The target is an ATP-binding protein from Streptomyces; the sequence shown may be one domain of it.

Target sequence: MTAQTIATRDEGELLLQSRFHAAVLARVRIEVDLHASMTTLTEQRRAHFVLAAHEVMCNAVRHGGGEGTLRLYRSADGVCCQVTDEGPGLSEDMIPRTLPSPDVSNGRGLWLVRELTDRLEIARHAAGTSITFAMGLDAA

Starting binder, the first template: MVIRLSELSNEEIVELSREQVRDFFKPYISDEEFDALDFDKIDLNSDEDDFYMQLDAIFEKAYRFI

Every structure and every binding outcome described here is computed, and none has been measured.

## Variant 1: Phe25Val, Glu60Thr

As for Phe25Val and Glu60Thr, the binder is predicted to end up binding about as well as before, and the template stays as it is. Phe25, on the binder's first helix, only grazes the target's Leu51, and Val25 has no lasting contact. Glu60, on the binder's third helix, hydrogen-bonds to the target's His54, which Thr60 merely brushes. Perhaps neither lost contact carries much of the binding.

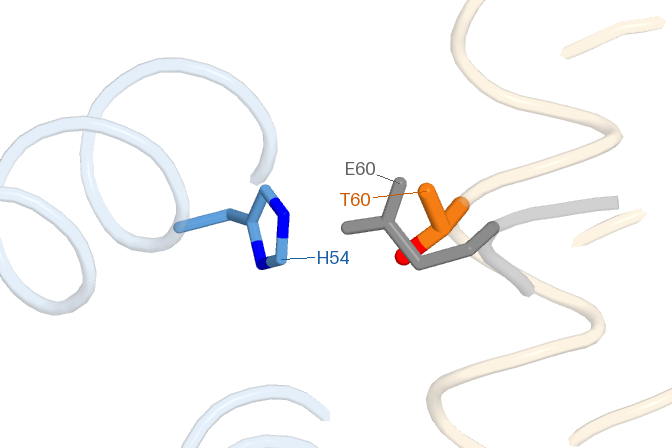
Close-up of Glu60Thr, with the old side chain in gray, the new one in orange and the target's His54 in blue. Dashes in these pictures mark polar contacts in a single prediction; the discussion ignores those that don't recur across predictions.

## Variant 2: Leu5Phe, Phe24Tyr, Phe59Trp, Glu60Lys

Introduced into this binder, Leu5Phe, Phe24Tyr, Phe59Trp and Glu60Lys are together a predicted setback for binding, so the template is kept. Phe5, in a loop, holds the same target residues as Leu5: Arg27, Ile30 and Glu31. Trp59 keeps Phe59's contacts with the target's Arg29, Leu51 and His54 and adds a hydrogen bond to His54. The losses lie elsewhere. Phe24, on the first helix, sits against the target's Asp33, Ala47 and Val50, but Tyr24 keeps only Ala47. Lys60 loses His54, and the binder's Asp23 loses its salt bridge with the target's Arg46. Tyrosine's polar hydroxyl may suit the greasy spot around position 24 poorly, though four substitutions arrive together.

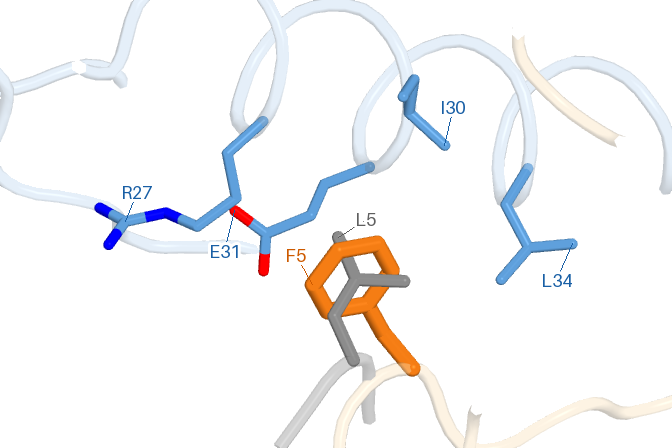
Close-up of Leu5Phe beside the target's Arg27, Ile30, Glu31 and Leu34.

## Variant 3: Leu16Val, Glu48Asp, Tyr52Leu, Glu60Ile

Here's what Leu16Val, Glu48Asp, Tyr52Leu and Glu60Ile do to this binder: they lower its predicted affinity, and the template stands. Leu16, on the first helix, packs against the target's Ile30 and Leu34, while Val16 just touches Ile30. On the third helix, Asp48 loses Glu48's salt bridge with the target's Arg27, Leu52 swaps Tyr52's contact with Ala26 for one with Val24 while holding Arg27, and Ile60 only skims His54. Valine is probably too small to fill leucine's place at 16, but the group doesn't isolate that effect.

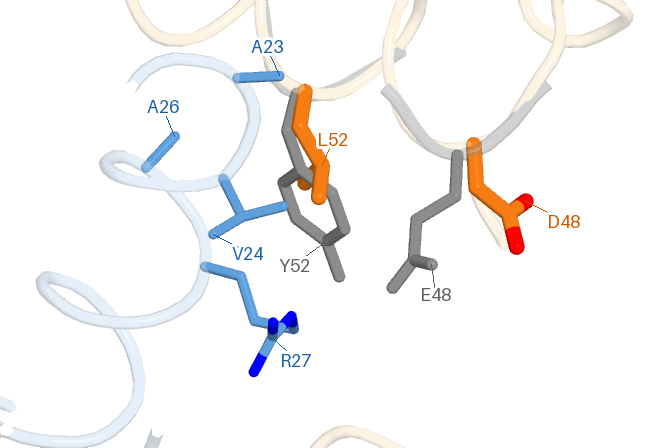
Close-up of Tyr52Leu and Glu48Asp beside the target's Ala23, Val24, Ala26 and Arg27.

## Variant 4: Phe24Asp, Glu48Asn, Leu55Glu, Tyr63Trp

Applied to the template, Phe24Asp, Glu48Asn, Leu55Glu and Tyr63Trp strongly disfavor binding in the prediction, and none is carried forward. The model finds no dependable bound arrangement, so only the old contacts can be read. Phe24 packs on the target's Asp33, Ala47 and Val50; Glu48 pairs with Arg27; Leu55 grazes Ala26, Arg29 and Ile30. Tyr63, late in the third helix, packs on Leu51, His54 and Glu55 and hydrogen-bonds to Glu55. One likely problem is Asp24, which would bring a negative charge to a largely greasy patch that also holds the acidic Asp33.

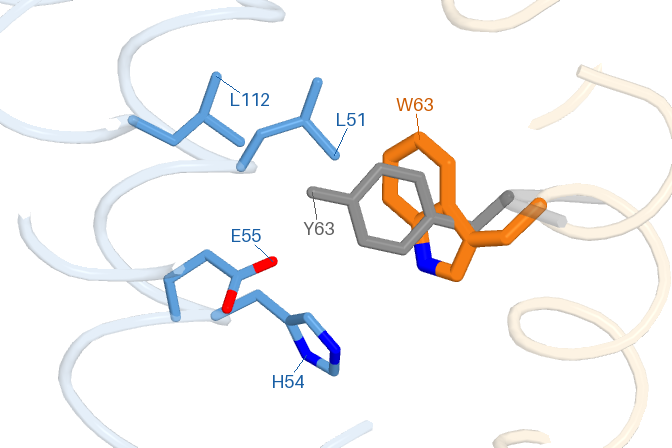
Close-up of Tyr63Trp, with the variant laid onto the earlier design's pose, beside the target's Leu51, His54, Glu55 and Leu112.

## Variant 5: Asp23Gly, Tyr52Trp

As for Asp23Gly and Tyr52Trp, the binder is predicted to end up binding worse, and the template is unchanged. Asp23, on the first helix, forms a salt bridge with the target's Arg46, despite lying near the like-charged Glu43. Gly23 makes no lasting contact. Trp52 does well on paper, keeping the target's Ala26 and Arg27 and adding Val24. Meanwhile the binder's Leu16 loses Ile30, and its Lys26 loses a salt bridge with Glu43. Losing the charge at 23 may outweigh the broader contact at 52.

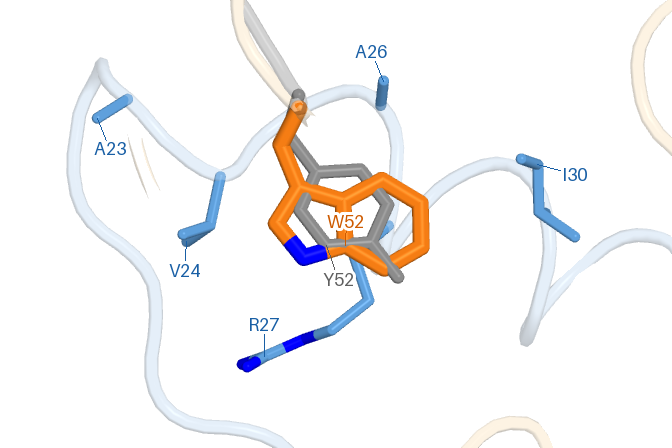
Close-up of Tyr52Trp beside the target's Ala23, Val24, Ala26, Arg27 and Ile30.

## Variant 6: Met1Leu, Phe24Tyr, Tyr52Ile, Phe59Trp

Introduced into this binder, Met1Leu, Phe24Tyr, Tyr52Ile and Phe59Trp are together a large predicted setback for binding, and the template remains. Again the bound arrangement is too uncertain to read new contacts. In the template, Met1 brushes the target's Met38, Phe24 packs on Asp33, Ala47 and Val50, Tyr52 on Ala26 and Arg27, and Phe59 on Arg29, Leu51 and His54. Ile52 lacks the aromatic ring that tyrosine lays against Arg27, which may contribute.

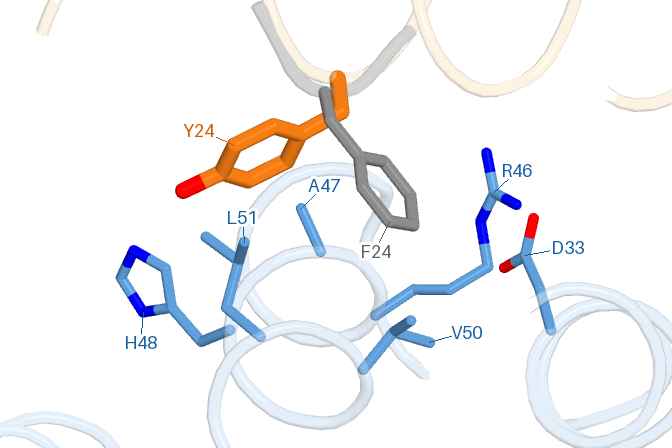
Close-up of Phe24Tyr, with the variant laid onto the earlier design's pose, beside the target's Asp33, Arg46, Ala47, His48, Val50 and Leu51.

## Variant 7: Leu16Glu, Phe24Met, Glu48Phe, Tyr52Trp

Here's what Leu16Glu, Phe24Met, Glu48Phe and Tyr52Trp do to this binder: they greatly lower its predicted affinity, so the template stays. This time the contacts are readable. Met24 gives up the target's Asp33 but keeps Ala47 and Val50 and adds Leu51. Trp52 adds Ile30 to Ala26 and Arg27. Phe48, however, trades a salt bridge with Arg27 for light touches on Val24 and Arg27, and Glu16 loses Ile30 and barely reaches Leu34. A charged side chain at 16 probably sits badly against those two greasy residues.

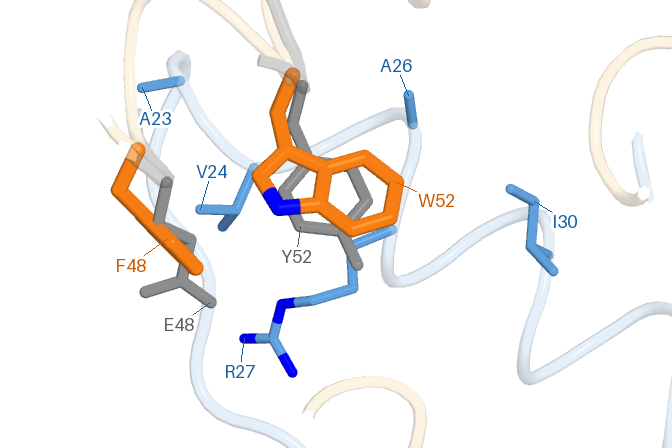
Close-up of Tyr52Trp and Glu48Phe beside the target's Ala23, Val24, Ala26, Arg27 and Ile30.

## Variant 8: Ser17Ala, Asp23Arg, Pro27Asp, Glu60Met

Applied to the template, Ser17Ala, Asp23Arg, Pro27Asp and Glu60Met favor binding in the prediction, and this variant becomes the new template. Asp23's salt bridge with the target's Arg46 gives way to one between Arg23 and Asp33; Arg23 also packs on Glu43, with Arg46 now the like-charged neighbor. Ala17 grazes Ile30 just as Ser17 does, and position 27, in a loop, has no lasting contact either way. Met60 loses the hydrogen bond to His54, while the binder's Gln20 gains one to Asp33. The contacts don't settle which substitution matters.

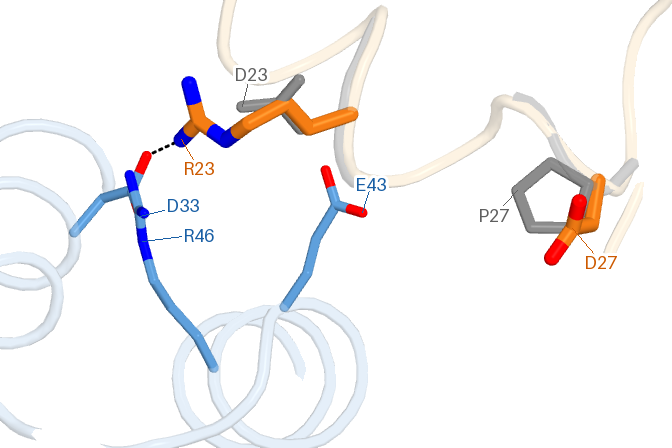
Close-up of Asp23Arg and Pro27Asp beside the target's Asp33, Glu43 and Arg46.

## Variant 9: Leu16Val, Lys26Arg, Glu48Asp, Met53Phe

As for Leu16Val, Lys26Arg, Glu48Asp and Met53Phe, the binder is predicted to end up binding worse, and the template holds. Arg26 preserves Lys26's salt bridge with the target's Glu43. Val16 loses Leu34 and only touches Ile30, Asp48 loses Arg27, and Gln20 loses its hydrogen bond to Asp33. Met53, on the third helix, packs on the target's Ala23; Phe53 meets Ala23 only through a backbone-to-backbone hydrogen bond. The smaller side chain at 16 is again a plausible, unproven cause.

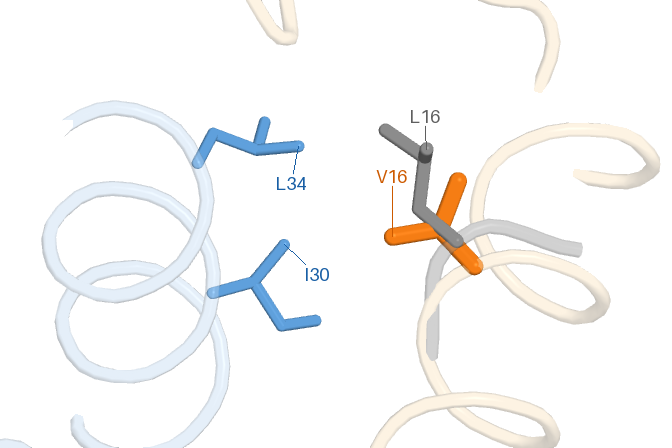
Close-up of Leu16Val beside the target's Ile30 and Leu34.

## Variant 10: Phe24Met, Tyr52Arg, Met53Leu, Met60Ile

Introduced into this binder, Phe24Met, Tyr52Arg, Met53Leu and Met60Ile are together a large predicted setback for binding, and the template is retained. No trustworthy pose emerges. In the template, Phe24 packs on the target's Asp33, Ala47 and Val50, Tyr52 on Val24, Ala26 and Arg27, and Met53 on Ala23, while Met60 skims His54. Arg52 would place a positive charge near the target's own Arg27, a likely source of repulsion.

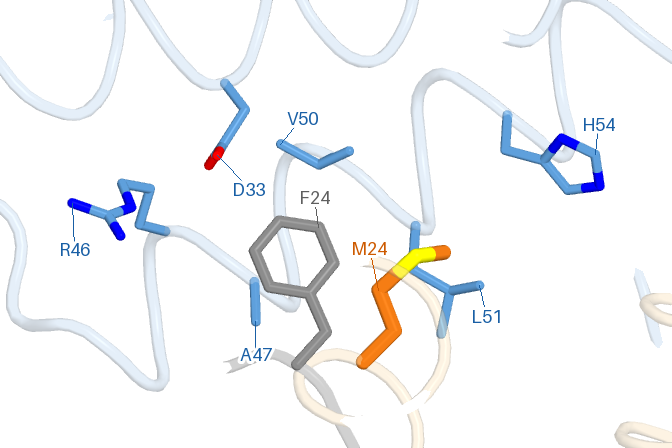
Close-up of Phe24Met beside the target's Asp33, Arg46, Ala47, Val50, Leu51 and His54.

## Variant 11: Ala17Phe, Gln20Asp, Asp49Gln, Asp56Tyr

Here's what Ala17Phe, Gln20Asp, Asp49Gln and Asp56Tyr do to this binder: they greatly lower its predicted affinity, and the template survives. The new contacts can't be read with confidence. The old ones include hydrogen bonds from Gln20, on the first helix, to the backbone of the target's Arg29 and to Asp33. On the third helix, Asp49 packs on Ala23 and Asp56 forms a salt bridge with Arg29. Tyr56 has no negative charge to offer that arginine, which may be part of the loss.

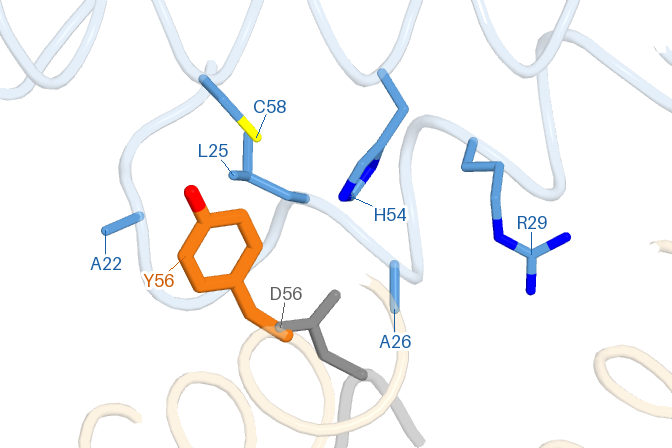
Close-up of Asp56Tyr beside the target's Ala22, Leu25, Ala26, Arg29, His54 and Cys58.

## Variant 12: Arg23Glu, Glu48Asp

Applied to the template, Arg23Glu and Glu48Asp are predicted to be binding-neutral, and the template keeps its place. Glu23 exchanges Arg23's salt bridge with the target's Asp33 for one with Arg46, and now lies near the like-charged Glu43. Asp48 only brushes Arg27, where Glu48 forms a salt bridge. The target shows both charges around position 23, so either sign can probably find a partner.

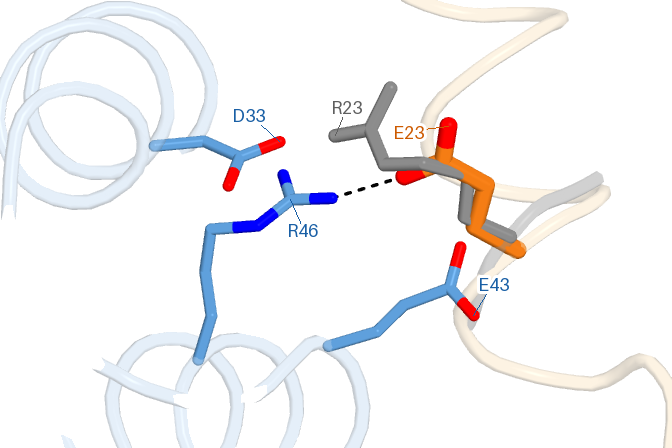
Close-up of Arg23Glu beside the target's Asp33, Glu43 and Arg46.

## Variant 13: Val2Thr, Leu16Gln, Glu48Pro, Phe59Ser

As for Val2Thr, Leu16Gln, Glu48Pro and Phe59Ser, the binder is predicted to end up binding far worse, and the template is untouched. No reliable pose shows the new contacts. The template has Val2, in a loop, on the target's His35; Leu16 on Ile30 and Leu34; Glu48 paired with Arg27; and Phe59 on Arg29, Leu51 and His54. Ser59, small and polar, probably can't replace a large aromatic ring there.

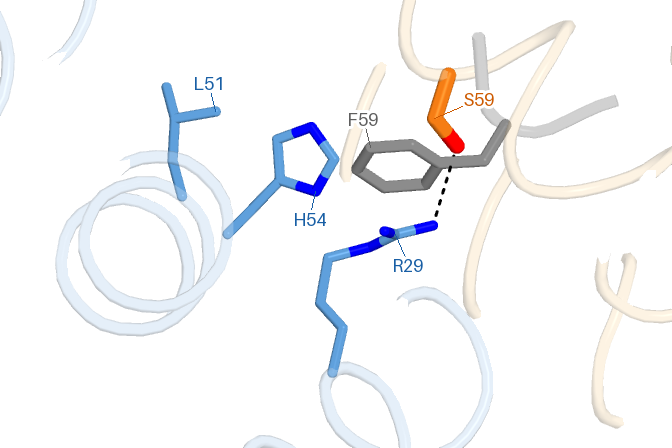
Close-up of Phe59Ser beside the target's Arg29, Leu51 and His54.

## Variant 14: Met53Phe, Leu55Ile, Phe59Leu, Tyr63Pro

Introduced into this binder, Met53Phe, Leu55Ile, Phe59Leu and Tyr63Pro are together a large predicted setback for binding, and the template persists. The pose is again unreliable. At stake are Met53's packing on the target's Ala23, Leu55's light touch on Ala26, Phe59's packing on Arg29, Leu51 and His54, and Tyr63's contacts with Leu51 and Glu55, including a hydrogen bond to Glu55. Pro63 offers neither tyrosine's ring nor its hydroxyl, a plausible part of the cost.

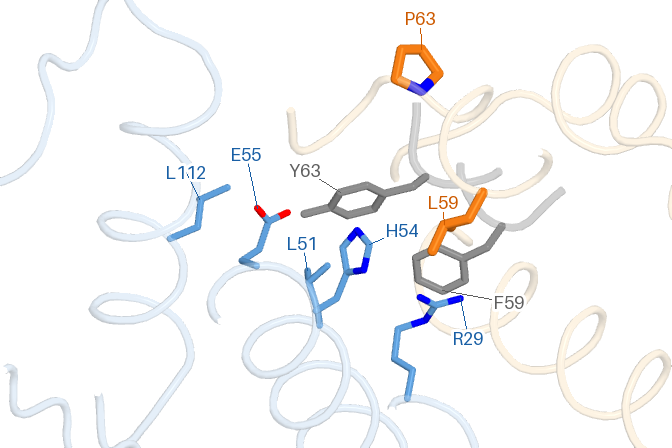
Close-up of Phe59Leu and Tyr63Pro beside the target's Arg29, Leu51, His54, Glu55 and Leu112.

## Variant 15: Gln20Asn, Arg23Tyr, Met53Gln, Phe59Met

Here's what Gln20Asn, Arg23Tyr, Met53Gln and Phe59Met do to this binder: they greatly lower its predicted affinity, and the template stays in use. With no dependable pose, only the contacts at risk are known: Gln20's hydrogen bonds to the target's Arg29 backbone and Asp33, Arg23's salt bridge with Asp33, Met53's packing on Ala23, and Phe59's on Arg29, Leu51 and His54. Tyr23, like Gly23 earlier, brings no charge to a charged neighborhood, which may hurt.

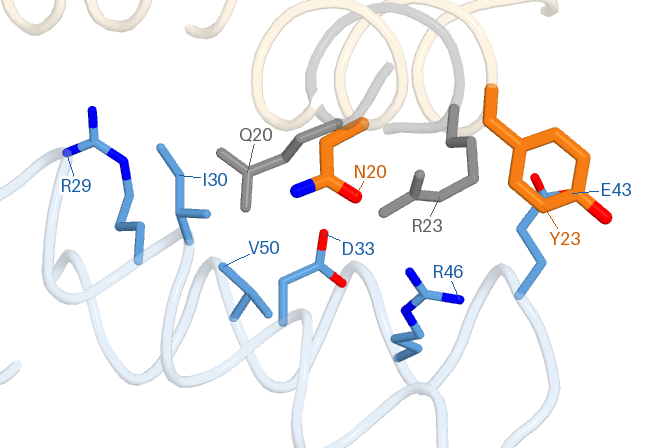
Close-up of Gln20Asn and Arg23Tyr, with the variant laid onto the earlier design's pose, beside the target's Arg29, Ile30, Asp33, Glu43, Arg46 and Val50.

## Variant 16: Val2Pro, Phe24Val

Applied to the template, Val2Pro and Phe24Val favor binding in the prediction, and the pair is carried forward. Pro2 packs on the target's Leu34 and Met38 as well as the His35 that Val2 already meets. Val24 leaves Asp33, keeps Ala47 and Val50, and gains Leu51. Around them, Gln20 adds packing on Arg29 and Val50, while Tyr52 loses Val24 and Phe59 loses Leu51. A compact, wholly greasy side chain may suit position 24, but the two substitutions aren't separated.

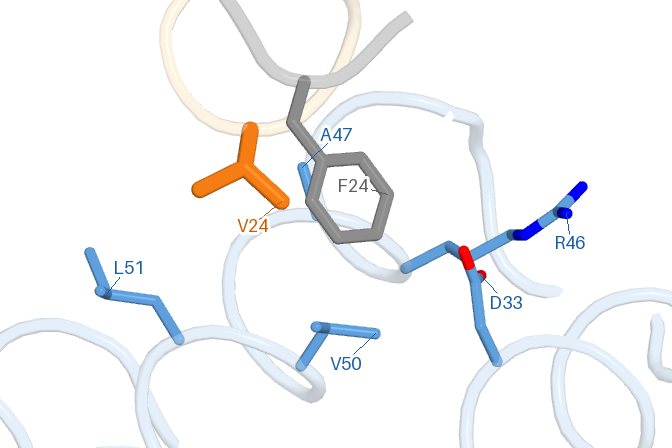
Close-up of Phe24Val beside the target's Asp33, Arg46, Ala47, Val50 and Leu51.

## The best design and what this target wants

This last variant is the best overall, with far stronger predicted binding than the starting design. It carries Val2Pro, Ser17Ala, Asp23Arg, Phe24Val, Pro27Asp and Glu60Met.

Final binder sequence: MPIRLSELSNEEIVELAREQVRRVFKDYISDEEFDALDFDKIDLNSDEDDFYMQLDAIFMKAYRFI

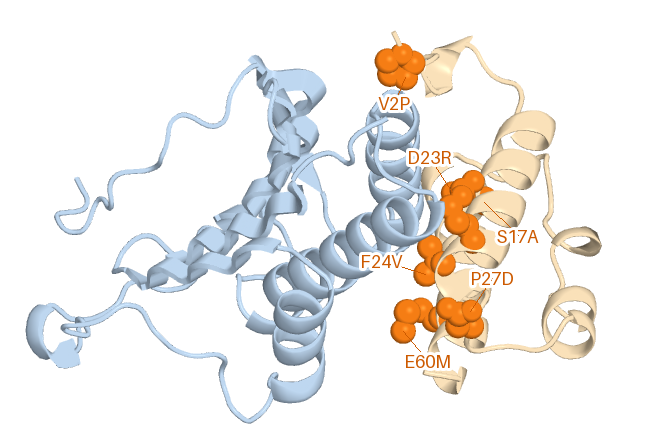
The whole final complex, with the target in pale blue, the binder in pale orange and the side chains that differ from the start as orange spheres.

The predictions favor a binder whose first helix sets greasy side chains against the target's greasy patches. Leu16 covers Ile30 and Leu34, and valine, glutamate and glutamine there all appear only in losing groups. Val24 covers Ala47, Val50 and Leu51; tyrosine, aspartate and methionine fare poorly in theirs. Between them, Gln20 is best left to its hydrogen bonds, and position 23 seems to want a charge of either sign.

On the third helix, the predictions favor keeping aromatic residues at 52, 59 and 63: Tyr52 by Ala26 and Arg27, Phe59 by Arg29 and His54, and Tyr63 by Leu51, His54 and Glu55. An aromatic ring isn't enough by itself, since tryptophan appears only in losing groups at all three. Met53, against Ala23, is also best left alone. Acids suit the target's arginines, with Glu48 facing Arg27 and Asp56 facing Arg29, although aspartate at 48 is tolerated in one pair. Position 60 doesn't seem to need its hydrogen bond to His54.

What to avoid is charge against the greasy patches, a positive charge beside Arg27, and small or polar replacements for the large aromatics. Most of these substitutions were tried in groups, so each lesson is a lead rather than a proven rule.